Side-chain swaps in a nanobody against a Naumannella phosphoribohydrolase

The target, cytokinin riboside 5'-monophosphate phosphoribohydrolase from Naumannella: MSNAAGQVRRAGSITVFAGAAAGIDDRWAKTAYELGRLIAQGPGTLVFGAGGTGLMGAVSDGALDHGGHVVGVIPESMIEKEWARPDLTELIVTDGMHERKKIMASRADGFICLPGGAGTLEELVEIWSWVNLGFLDSRIVLLDDNGFWQPLLELVQHFERSEFLGEQTRRQLLVAEDPAEALVMALG

The starting nanobody: QVQLVETGGGSVQAGDSLTLSCAASERSIRVLTMGWYRQVPGKEREPVAALRSSDGRTNYADSVEGRFTISRDNAKNTMYLRMSSLKPEDTAVYYCAALFRVDSGRARSYWGQGTQVTVSS

The site comprised a target helix running through Glu76, Ile79 and Glu80, a loop carrying Trp83 and Pro86, and a strand from Leu91 to Val93. The binder's first two variable loops, CDR1 and CDR2, lay against the helix, its framework met the target loop, and CDR3 reached all three parts. Residues are numbered sequentially along each chain, not by an antibody scheme. All structures and effects on binding were computed rather than measured, so they may be mistaken. Each step made one swap in the working design, the best design up to that point.

1. The first swap was Gly105→Phe in CDR3, where the glycine formed a backbone-to-backbone hydrogen bond with target Val93. The variant ranked far lower than the starting design and was dropped. It could not be placed reliably on the target, so there were no contacts to explain the loss.

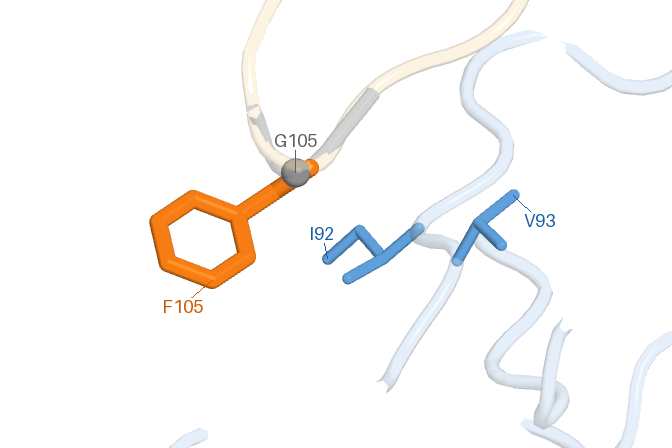
Gly105→Phe is shown with the old residue in gray, the new side chain in orange, and target Ile92 and Val93 in blue. Dashes in these pictures mark polar contacts in a single prediction; a bond that most other predictions lack is treated as absent in the text.

2. Arg106→Lys changed a CDR3 residue that rested against target Glu90. The ranking hardly moved, and arginine stayed. Lysine formed a salt bridge with Glu90, while binder Ala107 settled against target Leu91. Either long, positive side chain seemed an adequate partner for the glutamate.

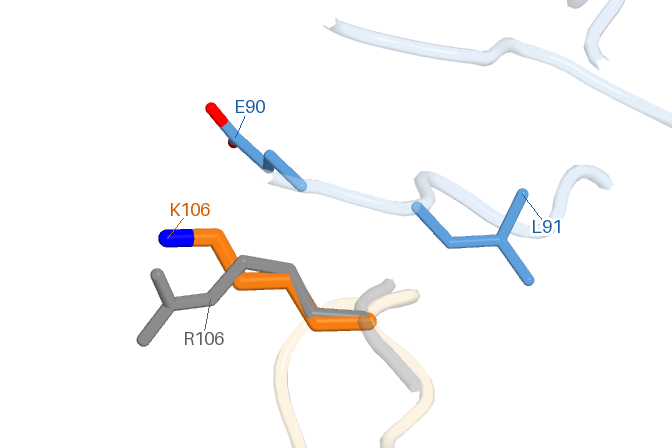
Arg106→Lys is shown with target Glu90 and Leu91.

3. Leu99→Phe replaced a CDR3 leucine that touched target Ile79, Pro86 and Leu91. This variant ranked far higher and became the working design. The ring kept those contacts and also reached target Ala84 and Arg85. Elsewhere, binder Thr33, Pro47 and Ala107 gained contact with target Glu80, Thr53 and Leu91, respectively. The larger, flat side chain probably filled the space between helix and loop more completely and helped the surrounding surface settle.

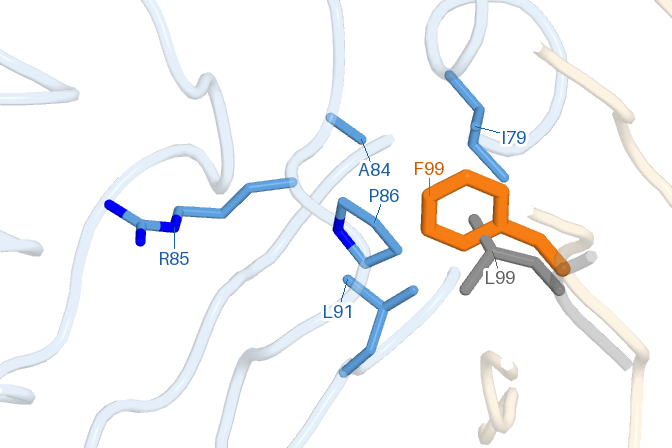
Leu99→Phe appears among target Ile79, Ala84, Arg85, Pro86 and Leu91.

4. Ala107→Met lengthened a CDR3 residue that lay against target Leu91 and shared a backbone hydrogen bond with it. The result ranked lower and was set aside. Methionine touched target Ile79, Leu91 and Val93, but the backbone bond was gone. Its bulk may have held the main chains apart, at a cost the added hydrophobic contact did not repay.

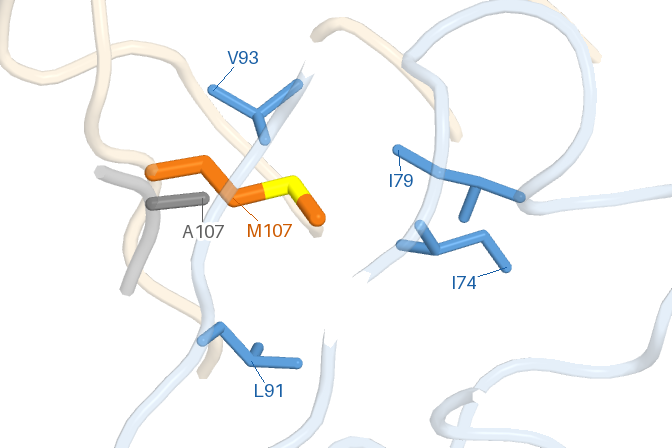
Ala107→Met is drawn with target Ile74, Ile79, Leu91 and Val93.

5. In CDR2, Asn59→Asp altered a residue that hydrogen-bonded to the backbone of target Glu80 and Lys81 and leaned on Glu80 and Trp83. It ranked lower, so asparagine remained. Aspartate still touched Trp83, but it lost the hydrogen bonds and put a negative charge near Glu80. Binder Arg57 also came close to target Lys81, another pairing of like charges. Repulsion probably contributed, perhaps compounded by the loss of the amide as a hydrogen-bond donor.

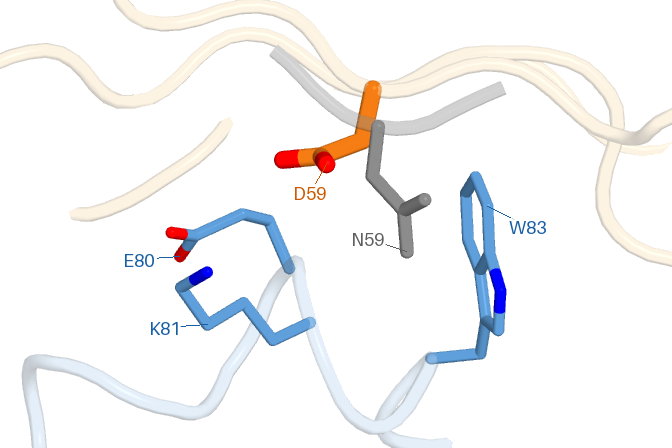
Asn59→Asp is shown beside target Glu80, Lys81 and Trp83.

6. Asn59→Tyr replaced the same asparagine, with its bonds to the target backbone, by an aromatic residue. The two designs ranked about level, and the swap was not kept. Tyrosine lay against target Glu80 and Trp83 without those bonds. Binder Thr33 gained a hydrogen bond to Glu80, while binder Leu32 lost touch with target Val93. The asparagine's bonds thus appeared replaceable when an uncharged residue preserved the packing.

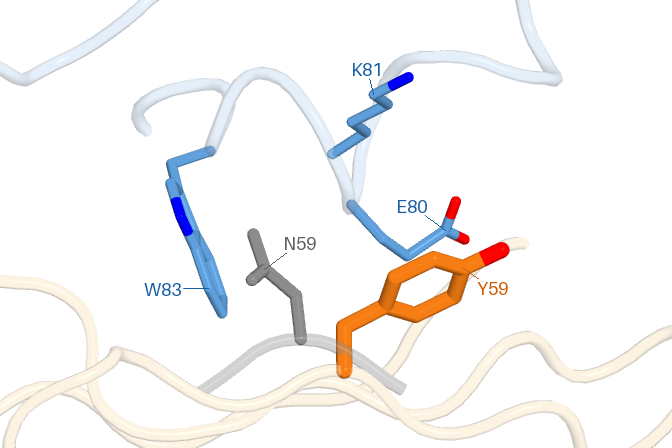
Asn59→Tyr is shown beside target Glu80, Lys81 and Trp83.

7. Leu32→Lys put a charge in CDR1, where leucine sat against target Glu76, Ile79 and Val93. The design ranked far lower and was discarded. Lysine made a salt bridge with Glu76 but no longer touched Ile79 or Val93. Binder Glu44 met target Asp61, and binder Arg101 formed a salt bridge with target Asp95. Covering the hydrophobic patch apparently mattered more than adding charge pairs around it.

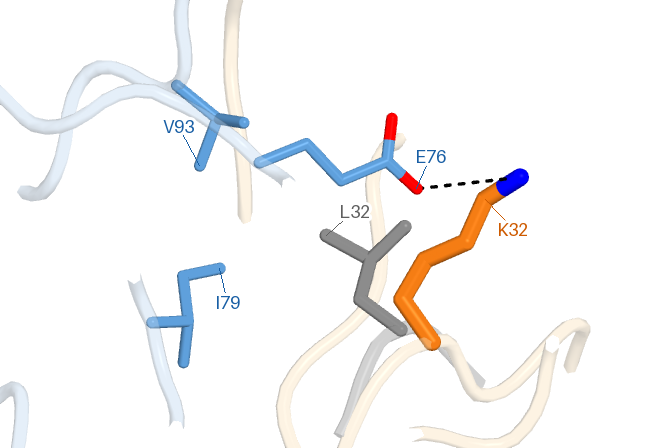
Leu32→Lys appears with target Glu76, Ile79 and Val93.

8. Asn59→Arg returned to the asparagine that contacted target Glu80, Lys81 and Trp83. This version ranked lower and was not carried forward. Arginine kept the hydrogen bonds to the target backbone and added packing against Lys81, but binder Arg52 and Arg57 now both lay near that lysine. Crowding of positive charge was the likely cost. Of the replacements tried here, only the uncharged one had held its rank.

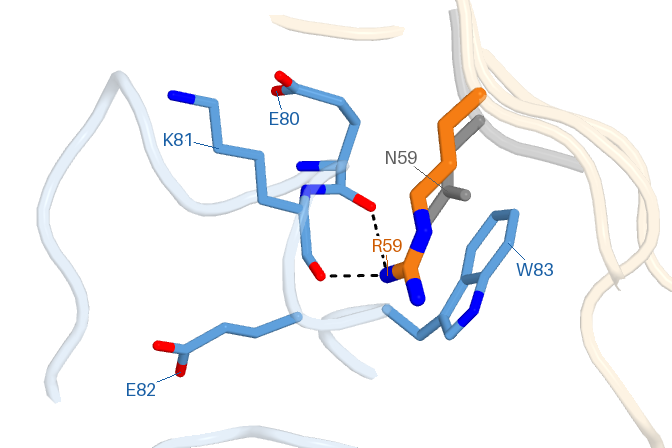
Asn59→Arg is drawn with target Glu80, Lys81, Glu82 and Trp83.

9. Ala107→Gly removed the methyl group from the alanine that touched target Leu91 and bonded to its backbone. Ranking higher, the variant became the working design, with Phe99 retained. Glycine kept the backbone bond, although neither it nor Phe99 now pressed against Leu91. Binder Arg101 gained contact with target Val93 and a salt bridge with target Asp95. Together with step 4, this suggested that pairing with the target strand mattered more here than side-chain contact, and that a minimal residue made the pairing easier.

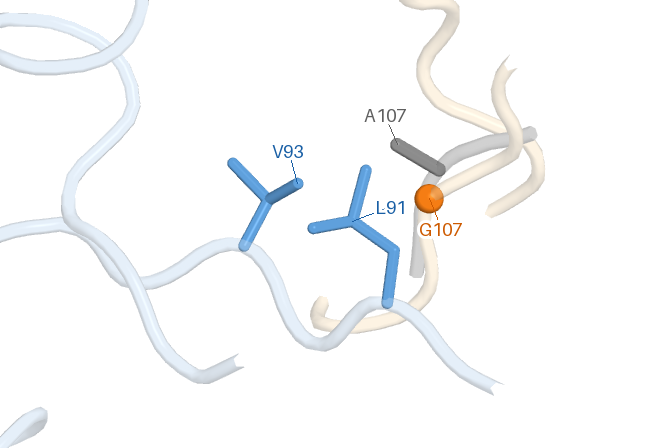
Ala107→Gly is shown with target Leu91 and Val93.

10. Arg52→Ile replaced a CDR2 arginine that lay along target Glu80, formed a salt bridge with it and hydrogen-bonded to the backbone of target Ser77. The swap ranked far lower, and arginine stayed. Isoleucine still touched Glu80 but could supply neither polar interaction. Binder Asn59 also lost its packing against Glu80 and its bond to target Lys81. The arginine probably anchored this part of CDR2 to the helix.

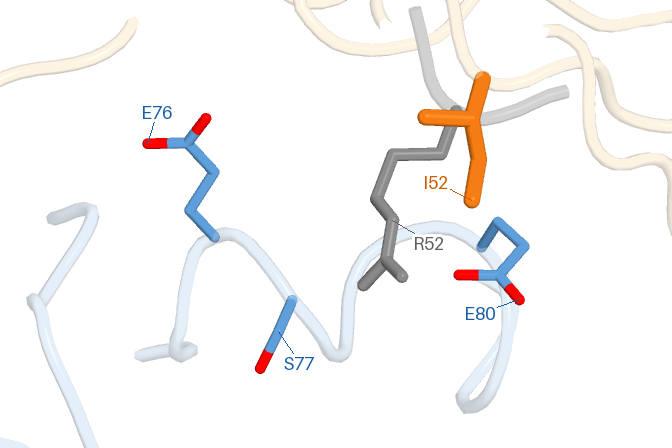
Arg52→Ile appears beside target Glu76, Ser77 and Glu80.

11. Ser109→Gly trimmed a CDR3 serine that rested on target Pro86 and hydrogen-bonded to its backbone. It ranked higher, and Gly109 joined Phe99 and Gly107 in the working design. Glycine only grazed Pro86, but binder Trp111 gained a hydrogen bond to target Asp87. Binder Arg101 gave up its recent contacts with target Val93 and Asp95. A smaller, more flexible residue may have let Trp111 sit better against the loop, though the contacts alone did not clearly explain the gain.

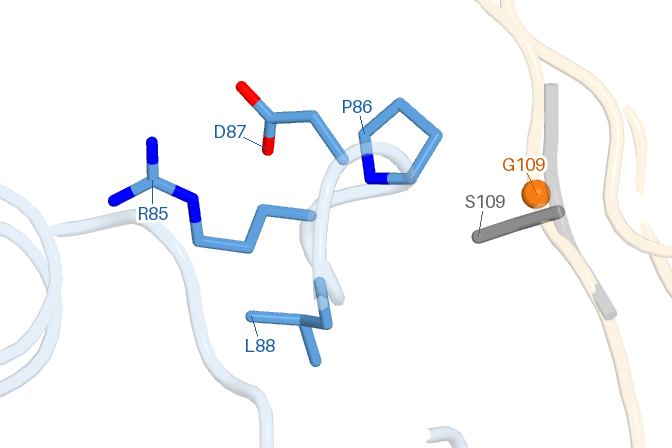
Ser109→Gly is drawn with target Arg85, Pro86, Asp87 and Leu88.

12. Phe99→Leu restored the original residue where the ring touched target Ile79, Ala84, Arg85 and Pro86. The reversal ranked lower, so phenylalanine was kept. Leucine reached Ala84, Pro86 and Leu91 but missed Ile79 and Arg85. Binder Leu32 also parted from target Val93, and binder Thr33 from target Glu80. As in step 3, the ring seemed to support packing beyond its own position.

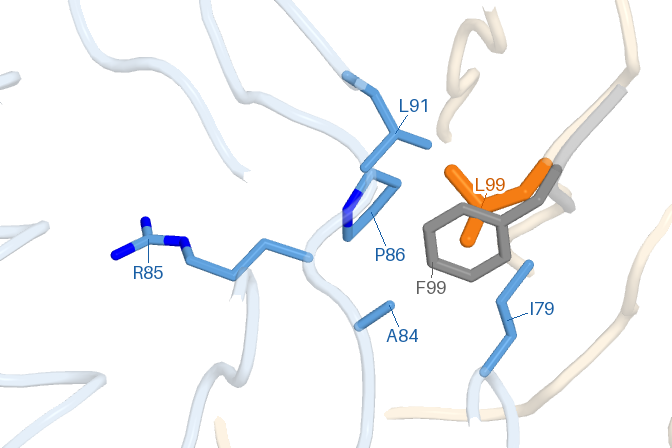
Phe99→Leu appears among target Ile79, Ala84, Arg85, Pro86 and Leu91.

13. Ser54→Asn changed a CDR2 residue that only brushed target Glu76. The rank was essentially unchanged, and serine remained. Asparagine made the same glancing contact, suggesting that this position was too peripheral for a modest polar swap to matter.

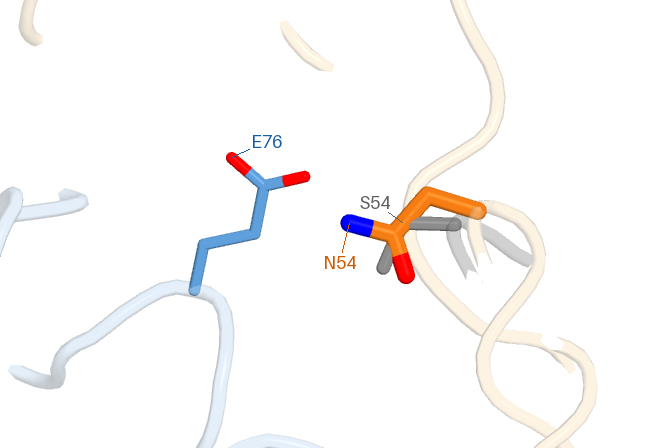
Ser54→Asn is shown with target Glu76.

14. Gly105→Phe was tried again, with the glycine still bonded through its backbone to target Val93. This time it ranked about even with the working design, and it was not adopted. Phenylalanine preserved the backbone bond, and binder Arg101 regained contact with Val93. Since step 1, the binder had acquired Phe99, Gly107 and Gly109. The altered CDR3 may have accommodated the ring more easily, but no single swap could be credited with that tolerance.

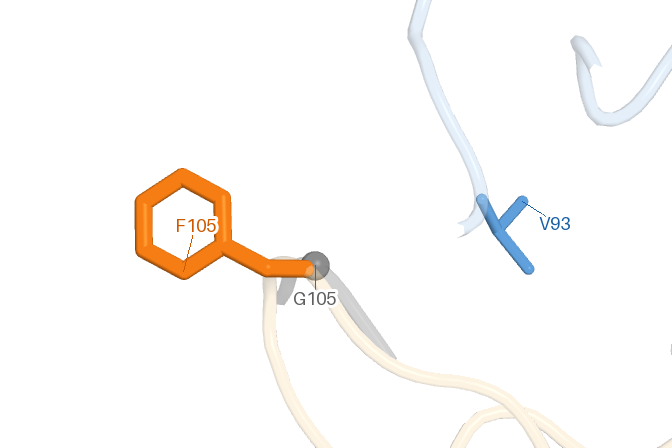
Gly105→Phe is drawn beside target Val93.

15. Ser104→Thr added a methyl group to a CDR3 residue at the fringe of target Val93. It made no appreciable difference to the ranking, and the working design stood. Threonine had no consistent contact with the target, so there was probably little to gain or lose.

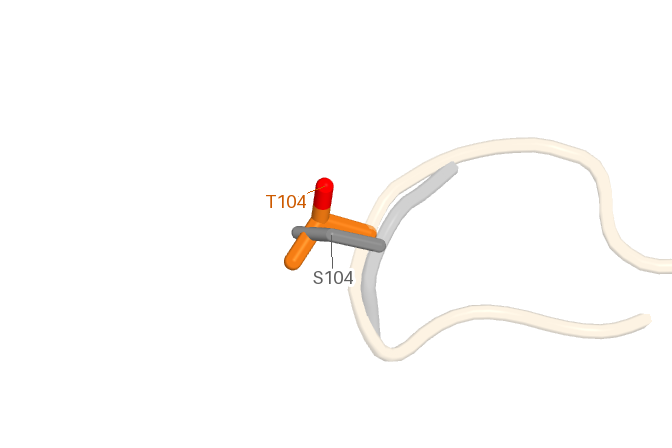
Ser104→Thr is shown with no target residue near enough to draw.

16. Arg101→Asn replaced the CDR3 arginine that formed a salt bridge with target Glu76. The variant ranked about the same and was not kept. Asparagine made no lasting target contact, and binder Trp111 lost its hydrogen bond to target Asp87. Neither interaction seemed essential, which also cautioned against attributing the gain in step 11 to that hydrogen bond alone.

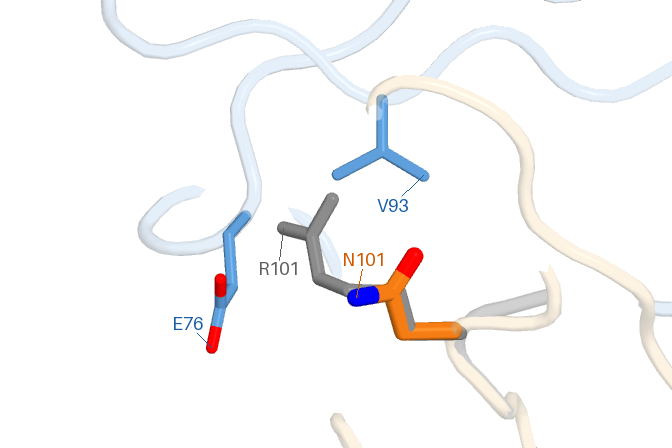
Arg101→Asn appears with target Glu76 and Val93.

The best design overall was the one reached in step 11: QVQLVETGGGSVQAGDSLTLSCAASERSIRVLTMGWYRQVPGKEREPVAALRSSDGRTNYADSVEGRFTISRDNAKNTMYLRMSSLKPEDTAVYYCAAFFRVDSGRGRGYWGQGTQVTVSS

It carried Leu99→Phe, Ala107→Gly and Ser109→Gly, all in CDR3. It ranked far higher than the starting nanobody, and its interface was predicted with confidence.

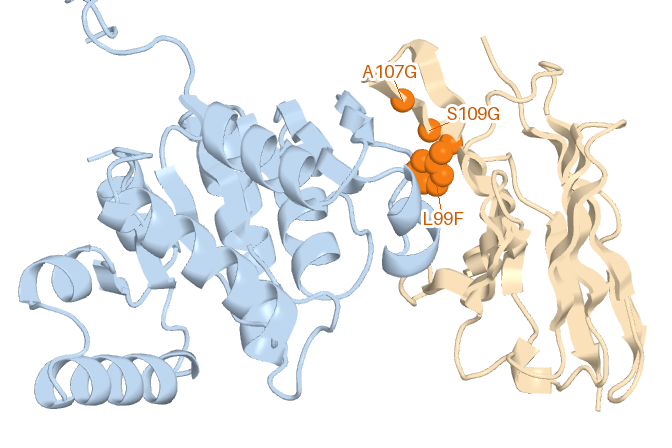
The whole final complex is shown with the target in pale blue, the binder in pale orange, and the side chains that differ from the start as orange spheres.

For this target, the predictions favored a binder with a well-filled hydrophobic center. Binder position 99 did better with phenylalanine than with leucine, the ring spanning target Ile79 and the loop from Ala84 to Pro86, while a nonpolar leucine at 32 covered target Ile79 and Val93. Beside that center, the favored arrangement was an arginine at 52 engaging target Glu80 and the Ser77 backbone, and an uncharged asparagine or tyrosine at 59 against target Glu80 and Trp83. Binder framework residues Tyr37, Pro47 and Trp111 also met the target loop, though they were never varied.

Along the target strand, the predictions favored backbone pairing through binder positions 105 and 107. Glycine was preferred at 107 and at nearby 109, and it was the safer choice at 105, where tolerance of a ring depended on the rest of CDR3. Positions 54, 101, 104 and 106 were indifferent to the swaps tried. The changes to avoid, on these predictions, were bulk at 107, a charge of either sign at 59, loss of the polar anchor at 52, and trading hydrophobic cover at 32 for a salt bridge.